Engineer: The target is a bacterial immunity protein of the MafI family. Its sequence, possibly a single domain, is: MLKNSNIRLVKVIIDLAIFLEFTSEELLNPDSAIETMEQMAAELQLLNDDEKQEVIKLFQDLSDNYTGEAYDYVKGLPEFLGLI

The starting design is a 94-residue minibinder: SSGGPPLIRFYRMIMRLIFAKSPEEIREILREYIEERMRASKKYDKERLERLEEFIRRWLEIYRDKVSEELREKILEVAEEVVEEFIKKLEEAQ

A model of the two together, with the target as the first chain:
């Protein structure tokens, strides 16, 4: 069952991931970005299979709200985060 | 910009490693990544290179369902060798 709160939380995850990916290394150390993404992915790995499928669908549904490089990146996030 | 998105380049490298078919392929994937990072960033120095092996280890755990224990161990073994190779190159260039 999808809740509005889950949609909002996945949107926050997406926007933070975009920040980590596209922020210049002058402003954000790439090693810190890699480590932060690993921590996010590790937390999502704790979901059971049904919960992972729900989250994957939310990533896919929300990706249509993005364009250009961000869209391409968001489309790849379920795989990058190890959910697929 | 020569500083293209570093996270997707890292993800791509890891994904290529988990589908590698030989130690030689693992080595080439790692060399390509390190060379690309060094060309793209003057800040990719010895310290970041030393951390690369640890990042690979942690991300292989994220993908543990996609990689056999045997392949994971081989990737880490080759990564240690390649990282040391590039650290020596950096030290020789100083």
């Amino acid at each position: 069952m999808l809740k509005n709160s889950n949609i909002r939380l996945v949107k926050v995850i997406i926007d933070l991931a975009i920040f980590l990916e596209f922020t210049s290394e002058e402003l954000l150390n790439p090693d810190s970005a890699i480590e932060t993404m690993e921590q996010m992915a590790a937390e999502l790995q704790l979901l059971n299979d049904d919960e992972k499928q729900e989250v994957i669908k939310l990533f896919q549904d929300l990706s249509d709200n993005y364009t250009g490089e961000a869209y391409d990146y968001v489309k790849g996030l379920p795989e990058f985060l190890g959910l697929i | 910009s020569s500083g293209g998105p570093p996270l997707i380049r890292f993800y791509r490298m890891i994904m290529r490693l988990i589908f590698a078919k030989s130690p030689e392929e693992i080595r080439e994937i790692l060399r390509e990544y390190i060379e690309e990072r060094m060309r793209a960033s003057k800040k990719y120095d010895k310290e970041r290179l030393e951390r690369l092996e640890e990042f690979i280890r942690r991300w292989l755990e994220i993908y543990r369902d996609k990689v056999s224990e045997e392949l994971r161990e081989k990737i880490l073994e080759v990564a240690e060798e390649v990282v040391e190779e590039f650290i020596k190159k950096l030290e020789e260039a100083q």

What is the site like?

Analyst: It is mostly helical. Target residues Ile34, Met37, Ala41 and Phe80 offer nonpolar surface among acidic ones such as Glu21, Asp31, Glu35 and Glu38, and the binder meets them mainly with helices 1 and 3. All structures and binding outcomes here come from computation, not from experiment.

Engineer: The first variant pairs M15K with Y63R. Binder Met15 rests against target Glu79, while Tyr63 contacts target Phe80 and Gly82 and hydrogen-bonds to the Phe80 backbone. What happens?

Analyst: It is expected to be a weaker binder, so the starting design remains the current lead. No reliable bound arrangement emerges. Losing the tyrosine's ring packing may matter, but the two swaps cannot be separated.

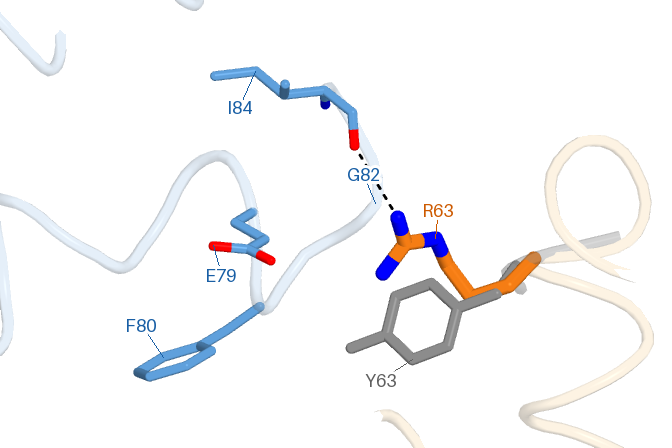
Y63R near target Glu79, Phe80, Gly82 and Ile84, with the old side chain gray, the new one orange and target residues blue. Throughout, dashed lines are the polar contacts of just the one model drawn; the description keeps to bonds found in a majority of the models.

Engineer: What about L7F? In binder helix 1, Leu7 touches target Leu20, Glu21, Ala33 and Ile34.

Analyst: This swap is predicted to boost binding greatly, and the variant becomes the current lead. Phe7 lies against target Met37 and Phe80, and its backbone hydrogen-bonds to Glu21. Binder Tyr11 also gains a hydrogen bond to target Glu79. The larger ring probably reaches nonpolar surface that leucine misses.

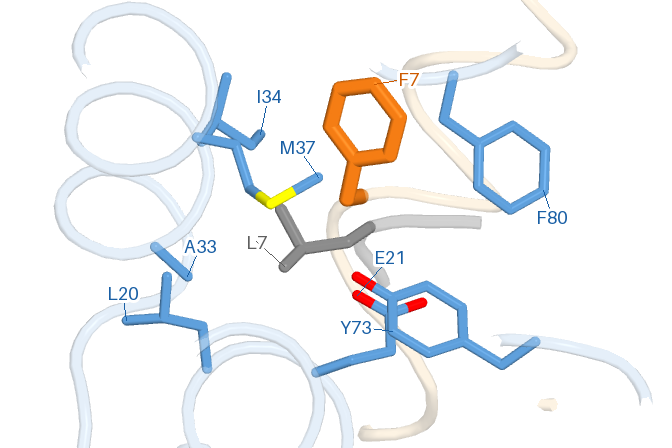
L7F among target Leu20, Glu21, Ala33, Ile34, Met37 and Phe80.

Engineer: In the current lead, Arg51 of helix 3 only grazes target Asp31. How does R51N fare?

Analyst: Affinity is expected to stay about the same, so Arg51 stays. Asn51 hydrogen-bonds to Asp31, but an exposed bond like this competes with water and may bring little net gain.

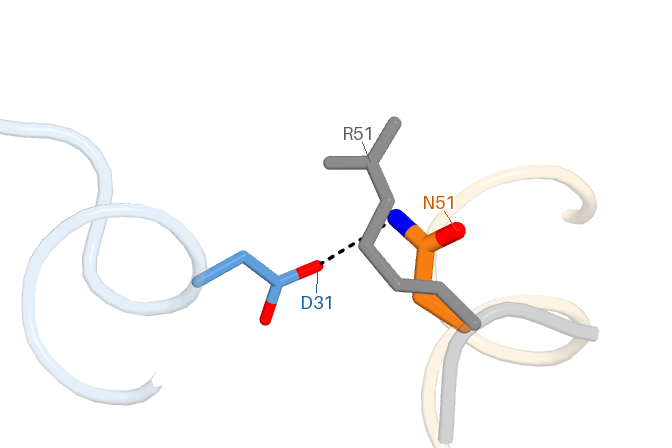
R51N beside target Asp31.

Engineer: And R37K, where the helix 2 arginine forms a salt bridge with target Asp31?

Analyst: The calculation neither favors nor disfavors it, and the current lead stands. Lys37 loses the bridge and just brushes target Pro30, which suggests that this ion pair contributes little.

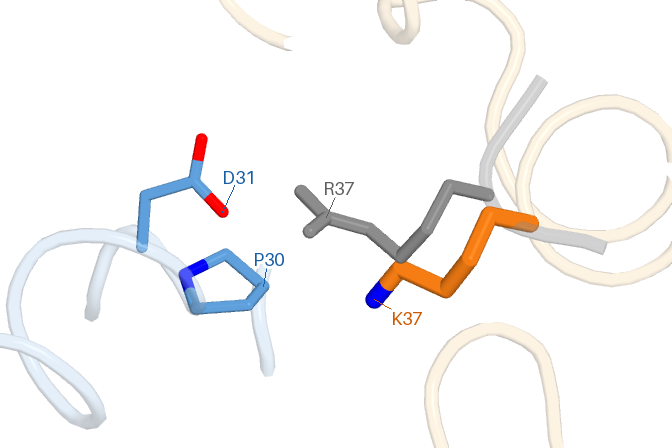
R37K near target Pro30 and Asp31.

Engineer: Take P6R with W59V. Binder Pro6 sits against target Glu21 and Pro30, and Trp59 covers target Met37, Glu38 and Ala41.

Analyst: The pair is expected to reduce affinity sharply and is dropped. The complex cannot be modelled with confidence. Valine is far too small to cover the same surface as tryptophan, which is a plausible cause, though neither swap is isolated.

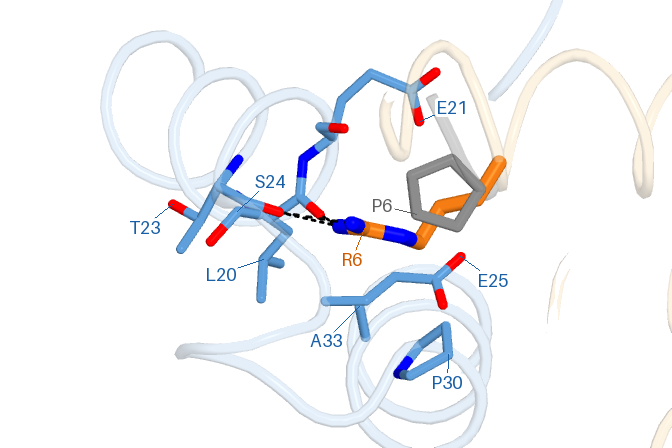
P6R near target Leu20, Glu21, Glu25 and Pro30.

Engineer: Arg58, in helix 3, makes salt bridges with target Glu35 and Glu38. What does R58E do?

Analyst: It is strongly disfavored by the calculation, so the arginine is kept. The variant has no dependable docked structure. Putting a negative charge beside those glutamates presumably turns attraction into repulsion.

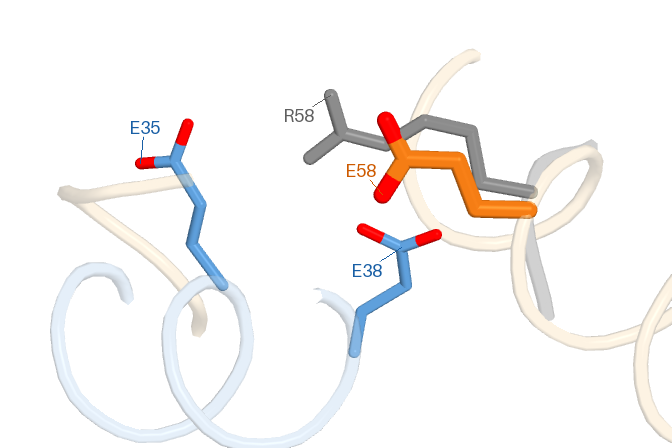
R58E, laid onto the earlier design's pose, beside target Glu35 and Glu38.

Engineer: What if P6K alone replaces the proline that touches target Glu21 and Pro30?

Analyst: Predicted binding hardly moves, and Pro6 stays. Lys6 hydrogen-bonds to the target backbone at Leu20, Glu21 and Thr23, and lies along Glu21, Glu25, Pro30 and Ala33. The cost of ordering a flexible side chain may offset those contacts.

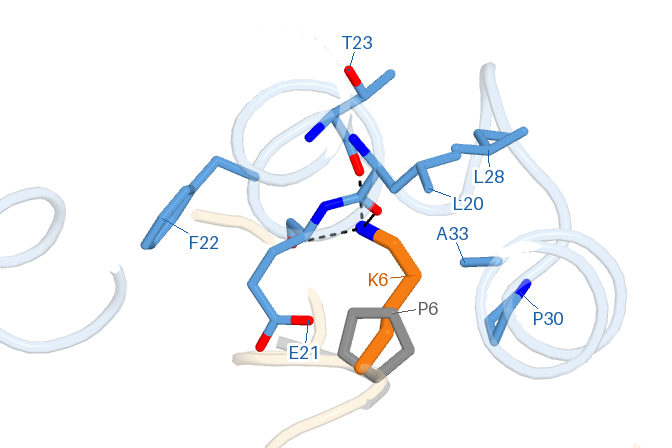
P6K with target Leu20, Glu21, Thr23, Pro30 and Ala33.

Engineer: R64E changes a helix 3 residue with no lasting target contact. Does that register?

Analyst: The variant is expected to be about as strong a binder as the current lead, and is not adopted. Glu64 makes no persistent contact either. Unlike position 58, this one is probably too far from the target's acidic groups for a charge reversal to matter.

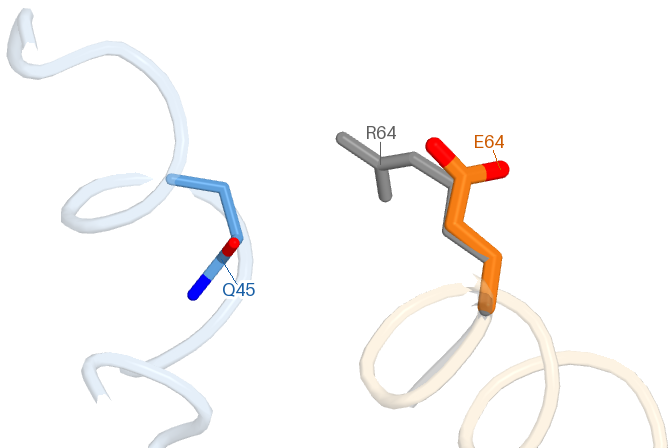
R64E with target Gln45.

Engineer: How about P6D, again replacing the proline against target Glu21 and Pro30?

Analyst: That is predicted to diminish binding, so it is set aside. Asp6 still touches Pro30 but brings its negative charge close to target Glu25. Since lysine is tolerated here, repulsion seems a likelier cause than losing proline.

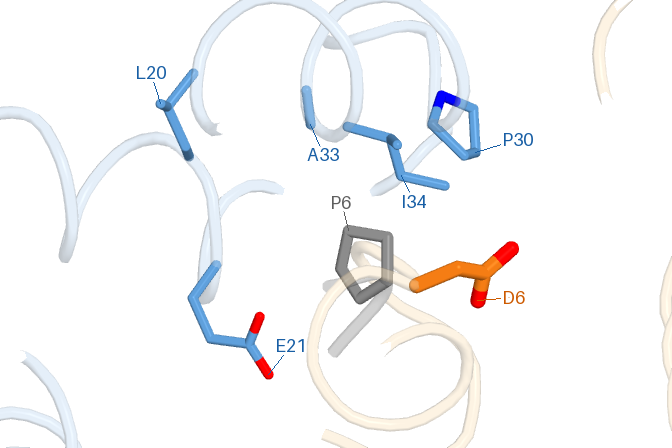
P6D near target Leu20, Glu21, Pro30 and Ala33.

Engineer: Ile62 in helix 3 nestles against target Ala41 and Ala42. What comes of I62A?

Analyst: A much weaker binder is expected, and the current lead is unchanged. Ala62 makes only glancing contact with target Gln45, and neighboring binder Tyr63 stops packing against target Phe80. The target's alanines are so short that the binder probably has to supply the bulk.

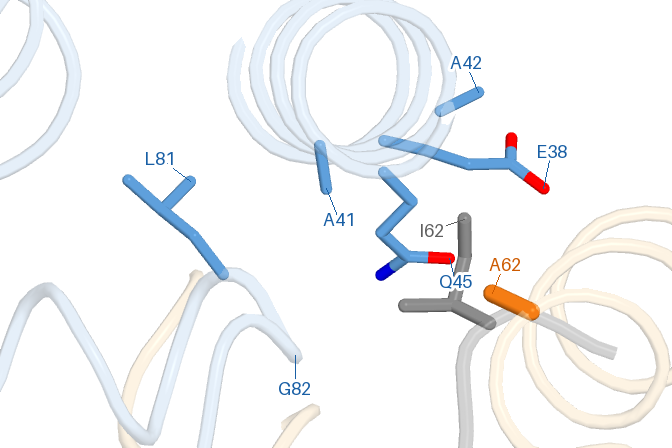
I62A facing target Ala41, Ala42 and Gln45.

Engineer: Consider P6H, at the proline that meets target Glu21 and Pro30.

Analyst: It is predicted to leave binding much as it is, so Pro6 remains. His6 keeps those contacts, adds target Ala33, and hydrogen-bonds with Glu21 and the Thr23 backbone. Meanwhile, binder Arg58 loses its salt bridge to target Glu35. Gains and losses may cancel, although with lysine also making no difference, extra contacts here may simply be worth little.

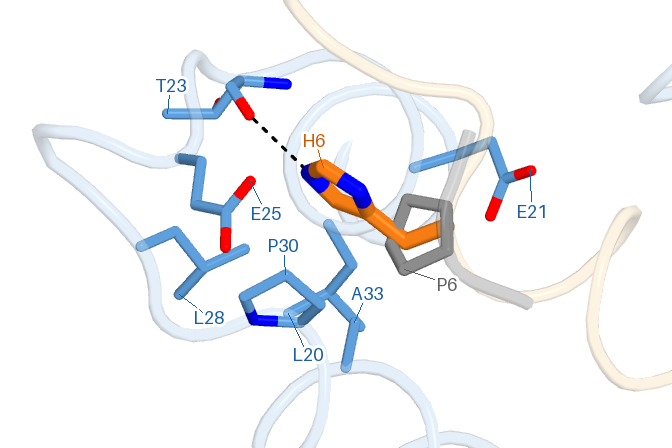
P6H with target Glu21, Thr23, Pro30 and Ala33.

Engineer: And I62V, at the isoleucine over target Ala41 and Ala42?

Analyst: Little change in affinity is expected, and Ile62 is retained. Val62 gives up Ala42 but still reaches Ala41. A branched nonpolar side chain appears to fill enough of this space, whereas alanine does not.

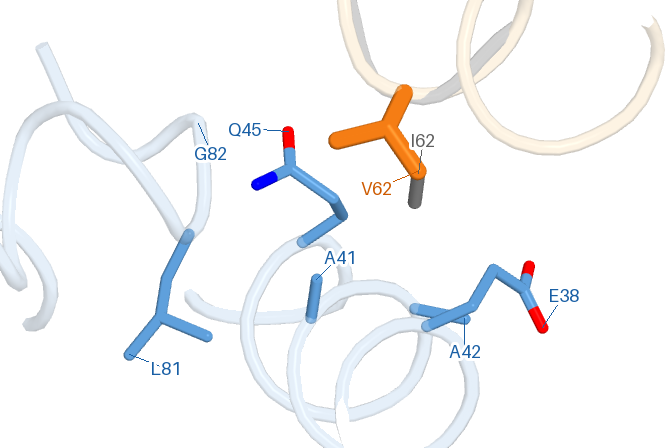
I62V facing target Ala41 and Ala42.

Engineer: Ile8 in helix 1 leans on target Tyr73 and Phe80, and its backbone hydrogen-bonds to target Glu21. What is the prediction for I8M?

Analyst: The swap is expected to enhance affinity, making this variant, with Phe7 and Met8, the current lead. Met8 preserves those interactions and also packs against Glu21. Its longer, unbranched side chain may fit more easily between the glutamate and the aromatic rings.

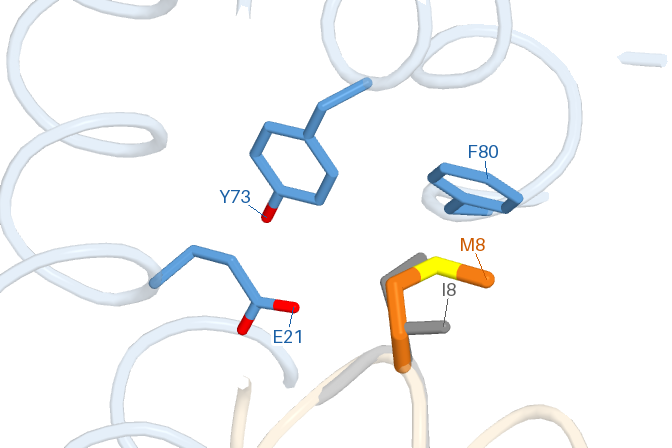
I8M among target Glu21, Tyr73 and Phe80.

Engineer: Now F7H with M8S. Phe7 contacts target Met37 and Phe80, Met8 contacts target Glu21, Tyr73 and Phe80, and both backbones bond to Glu21.

Analyst: Together they are predicted to diminish binding severely, so Phe7 and Met8 stay. His7 shifts to target Leu20, Glu21 and Ala33, hydrogen-bonding to the backbone of the first two, while Ser8 hydrogen-bonds to Glu21. Neither reaches Phe80, and binder Tyr11 loses its bond to target Glu79. Polar contacts apparently cannot replace the nonpolar packing, though each swap's share is unknown.

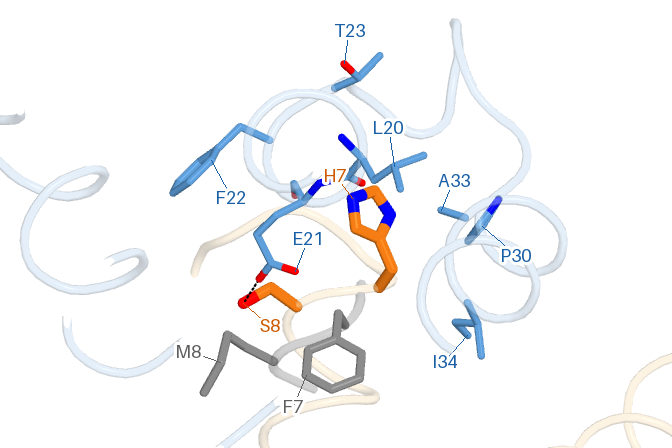
F7H and M8S near target Leu20, Glu21, Ala33 and Ile34.

Engineer: What about Y11W with R64H? Tyr11 in helix 1 hydrogen-bonds to target Glu79 and touches Phe80, while Arg64 now just skims target Gln45.

Analyst: The calculation disfavors this variant, and it is not carried forward. Trp11 lies against Glu79 and Phe80 without the hydrogen bond, and His64 has no stable contact. Because position 64 tolerates glutamate, the missing tyrosine hydroxyl is the likelier cause, but the pairing leaves that unproven.

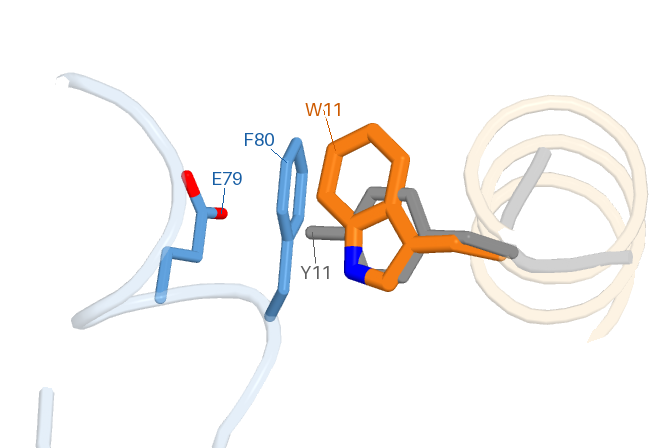
Y11W beside target Glu79 and Phe80.

Engineer: Suppose Y11L alone replaces that tyrosine, with its bond to target Glu79 and contact with Phe80.

Analyst: It is expected to be a far weaker binder, so Tyr11 is kept. Leu11 still touches Phe80 but cannot hydrogen-bond to Glu79, and binder Tyr63 loses its packing on Phe80. Given the smaller setback with the tryptophan variant, both the ring and the hydroxyl probably contribute.

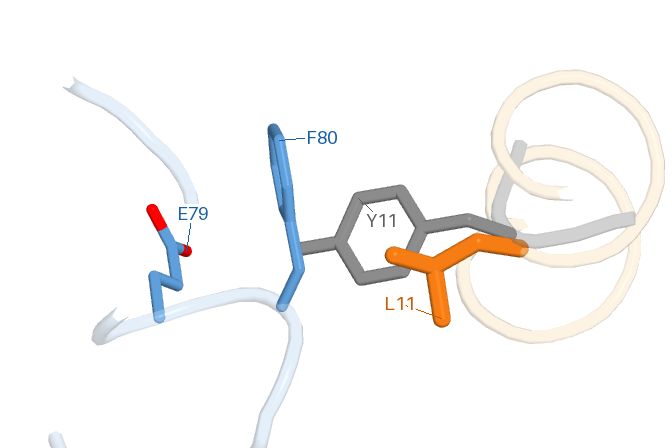
Y11L beside target Glu79 and Phe80.

Engineer: How do P5G and F55L fare together? Pro5, in the loop before helix 1, touches target Glu21. Phe55, in helix 3, lies on target Asp31, Ile34 and Glu35.

Analyst: The combination is favored by the calculation and becomes the current lead. The Gly5 backbone hydrogen-bonds to Glu21, and Leu55 keeps the phenylalanine's partners. Binder Arg51 gains packing on target Asp31 and a hydrogen bond to Ser32, while Arg58 gains packing on target Glu35. Glycine offers a backbone NH that proline lacks, and the smaller leucine may let helix 3 settle closer, but neither can be credited alone.

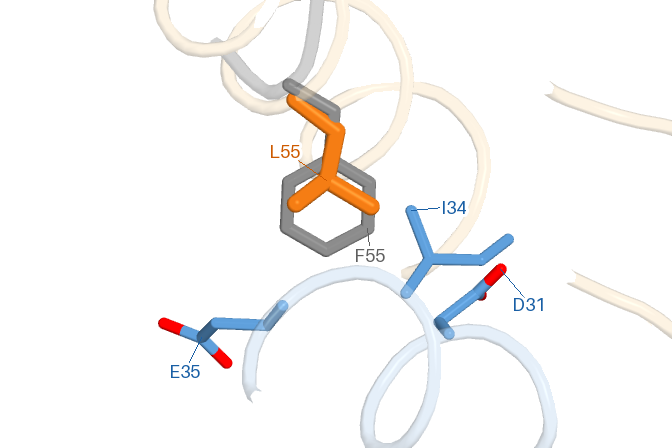
F55L against target Asp31, Ile34 and Glu35.

Engineer: Which design is best overall?

Analyst: That one, carrying P5G, L7F, I8M and F55L. It is expected to be a much stronger binder than the starting design, and its interface is modelled with confidence. Its sequence is: SSGGGPFMRFYRMIMRLIFAKSPEEIREILREYIEERMRASKKYDKERLERLEELIRRWLEIYRDKVSEELREKILEVAEEVVEEFIKKLEEAQ

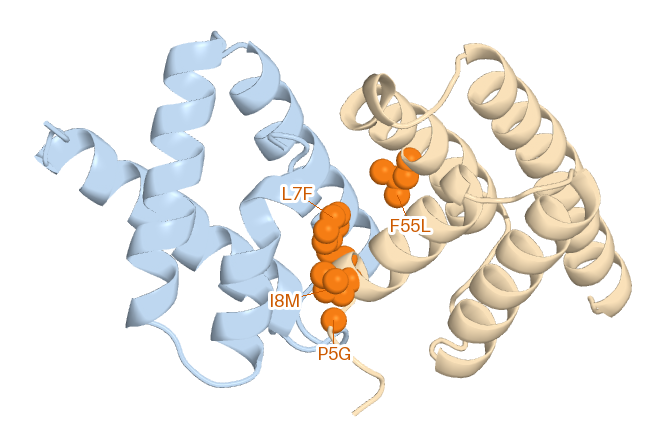
The whole final complex, with the target pale blue, the binder pale orange and side chains that differ from the start as orange spheres.

Engineer: So what does this target want from a binder?

Analyst: The predictions favor nonpolar packing around target Phe80, with phenylalanine at binder position 7 reaching Met37 and methionine at 8 reaching Tyr73. They favor tyrosine at 11, whose ring meets Phe80 while its hydroxyl bonds to Glu79. Target Glu21 accepts backbone hydrogen bonds from binder positions 5, 7 and 8.

On helix 3, they favor arginine at 58 against target Glu35 and Glu38, and isoleucine or valine at 62 against Ala41. Binder Trp59 and Tyr63 look worth keeping, and Gly5 with Leu55 worth adopting, though the evidence for each comes from paired swaps. Positions 6, 37, 51 and 64 tolerate some changes, without predicted gain.

The calculation disfavors negative charge at binder positions 6 and 58, alanine at 62, leucine at 11, and replacing both 7 and 8 with polar residues, even when those form new hydrogen bonds.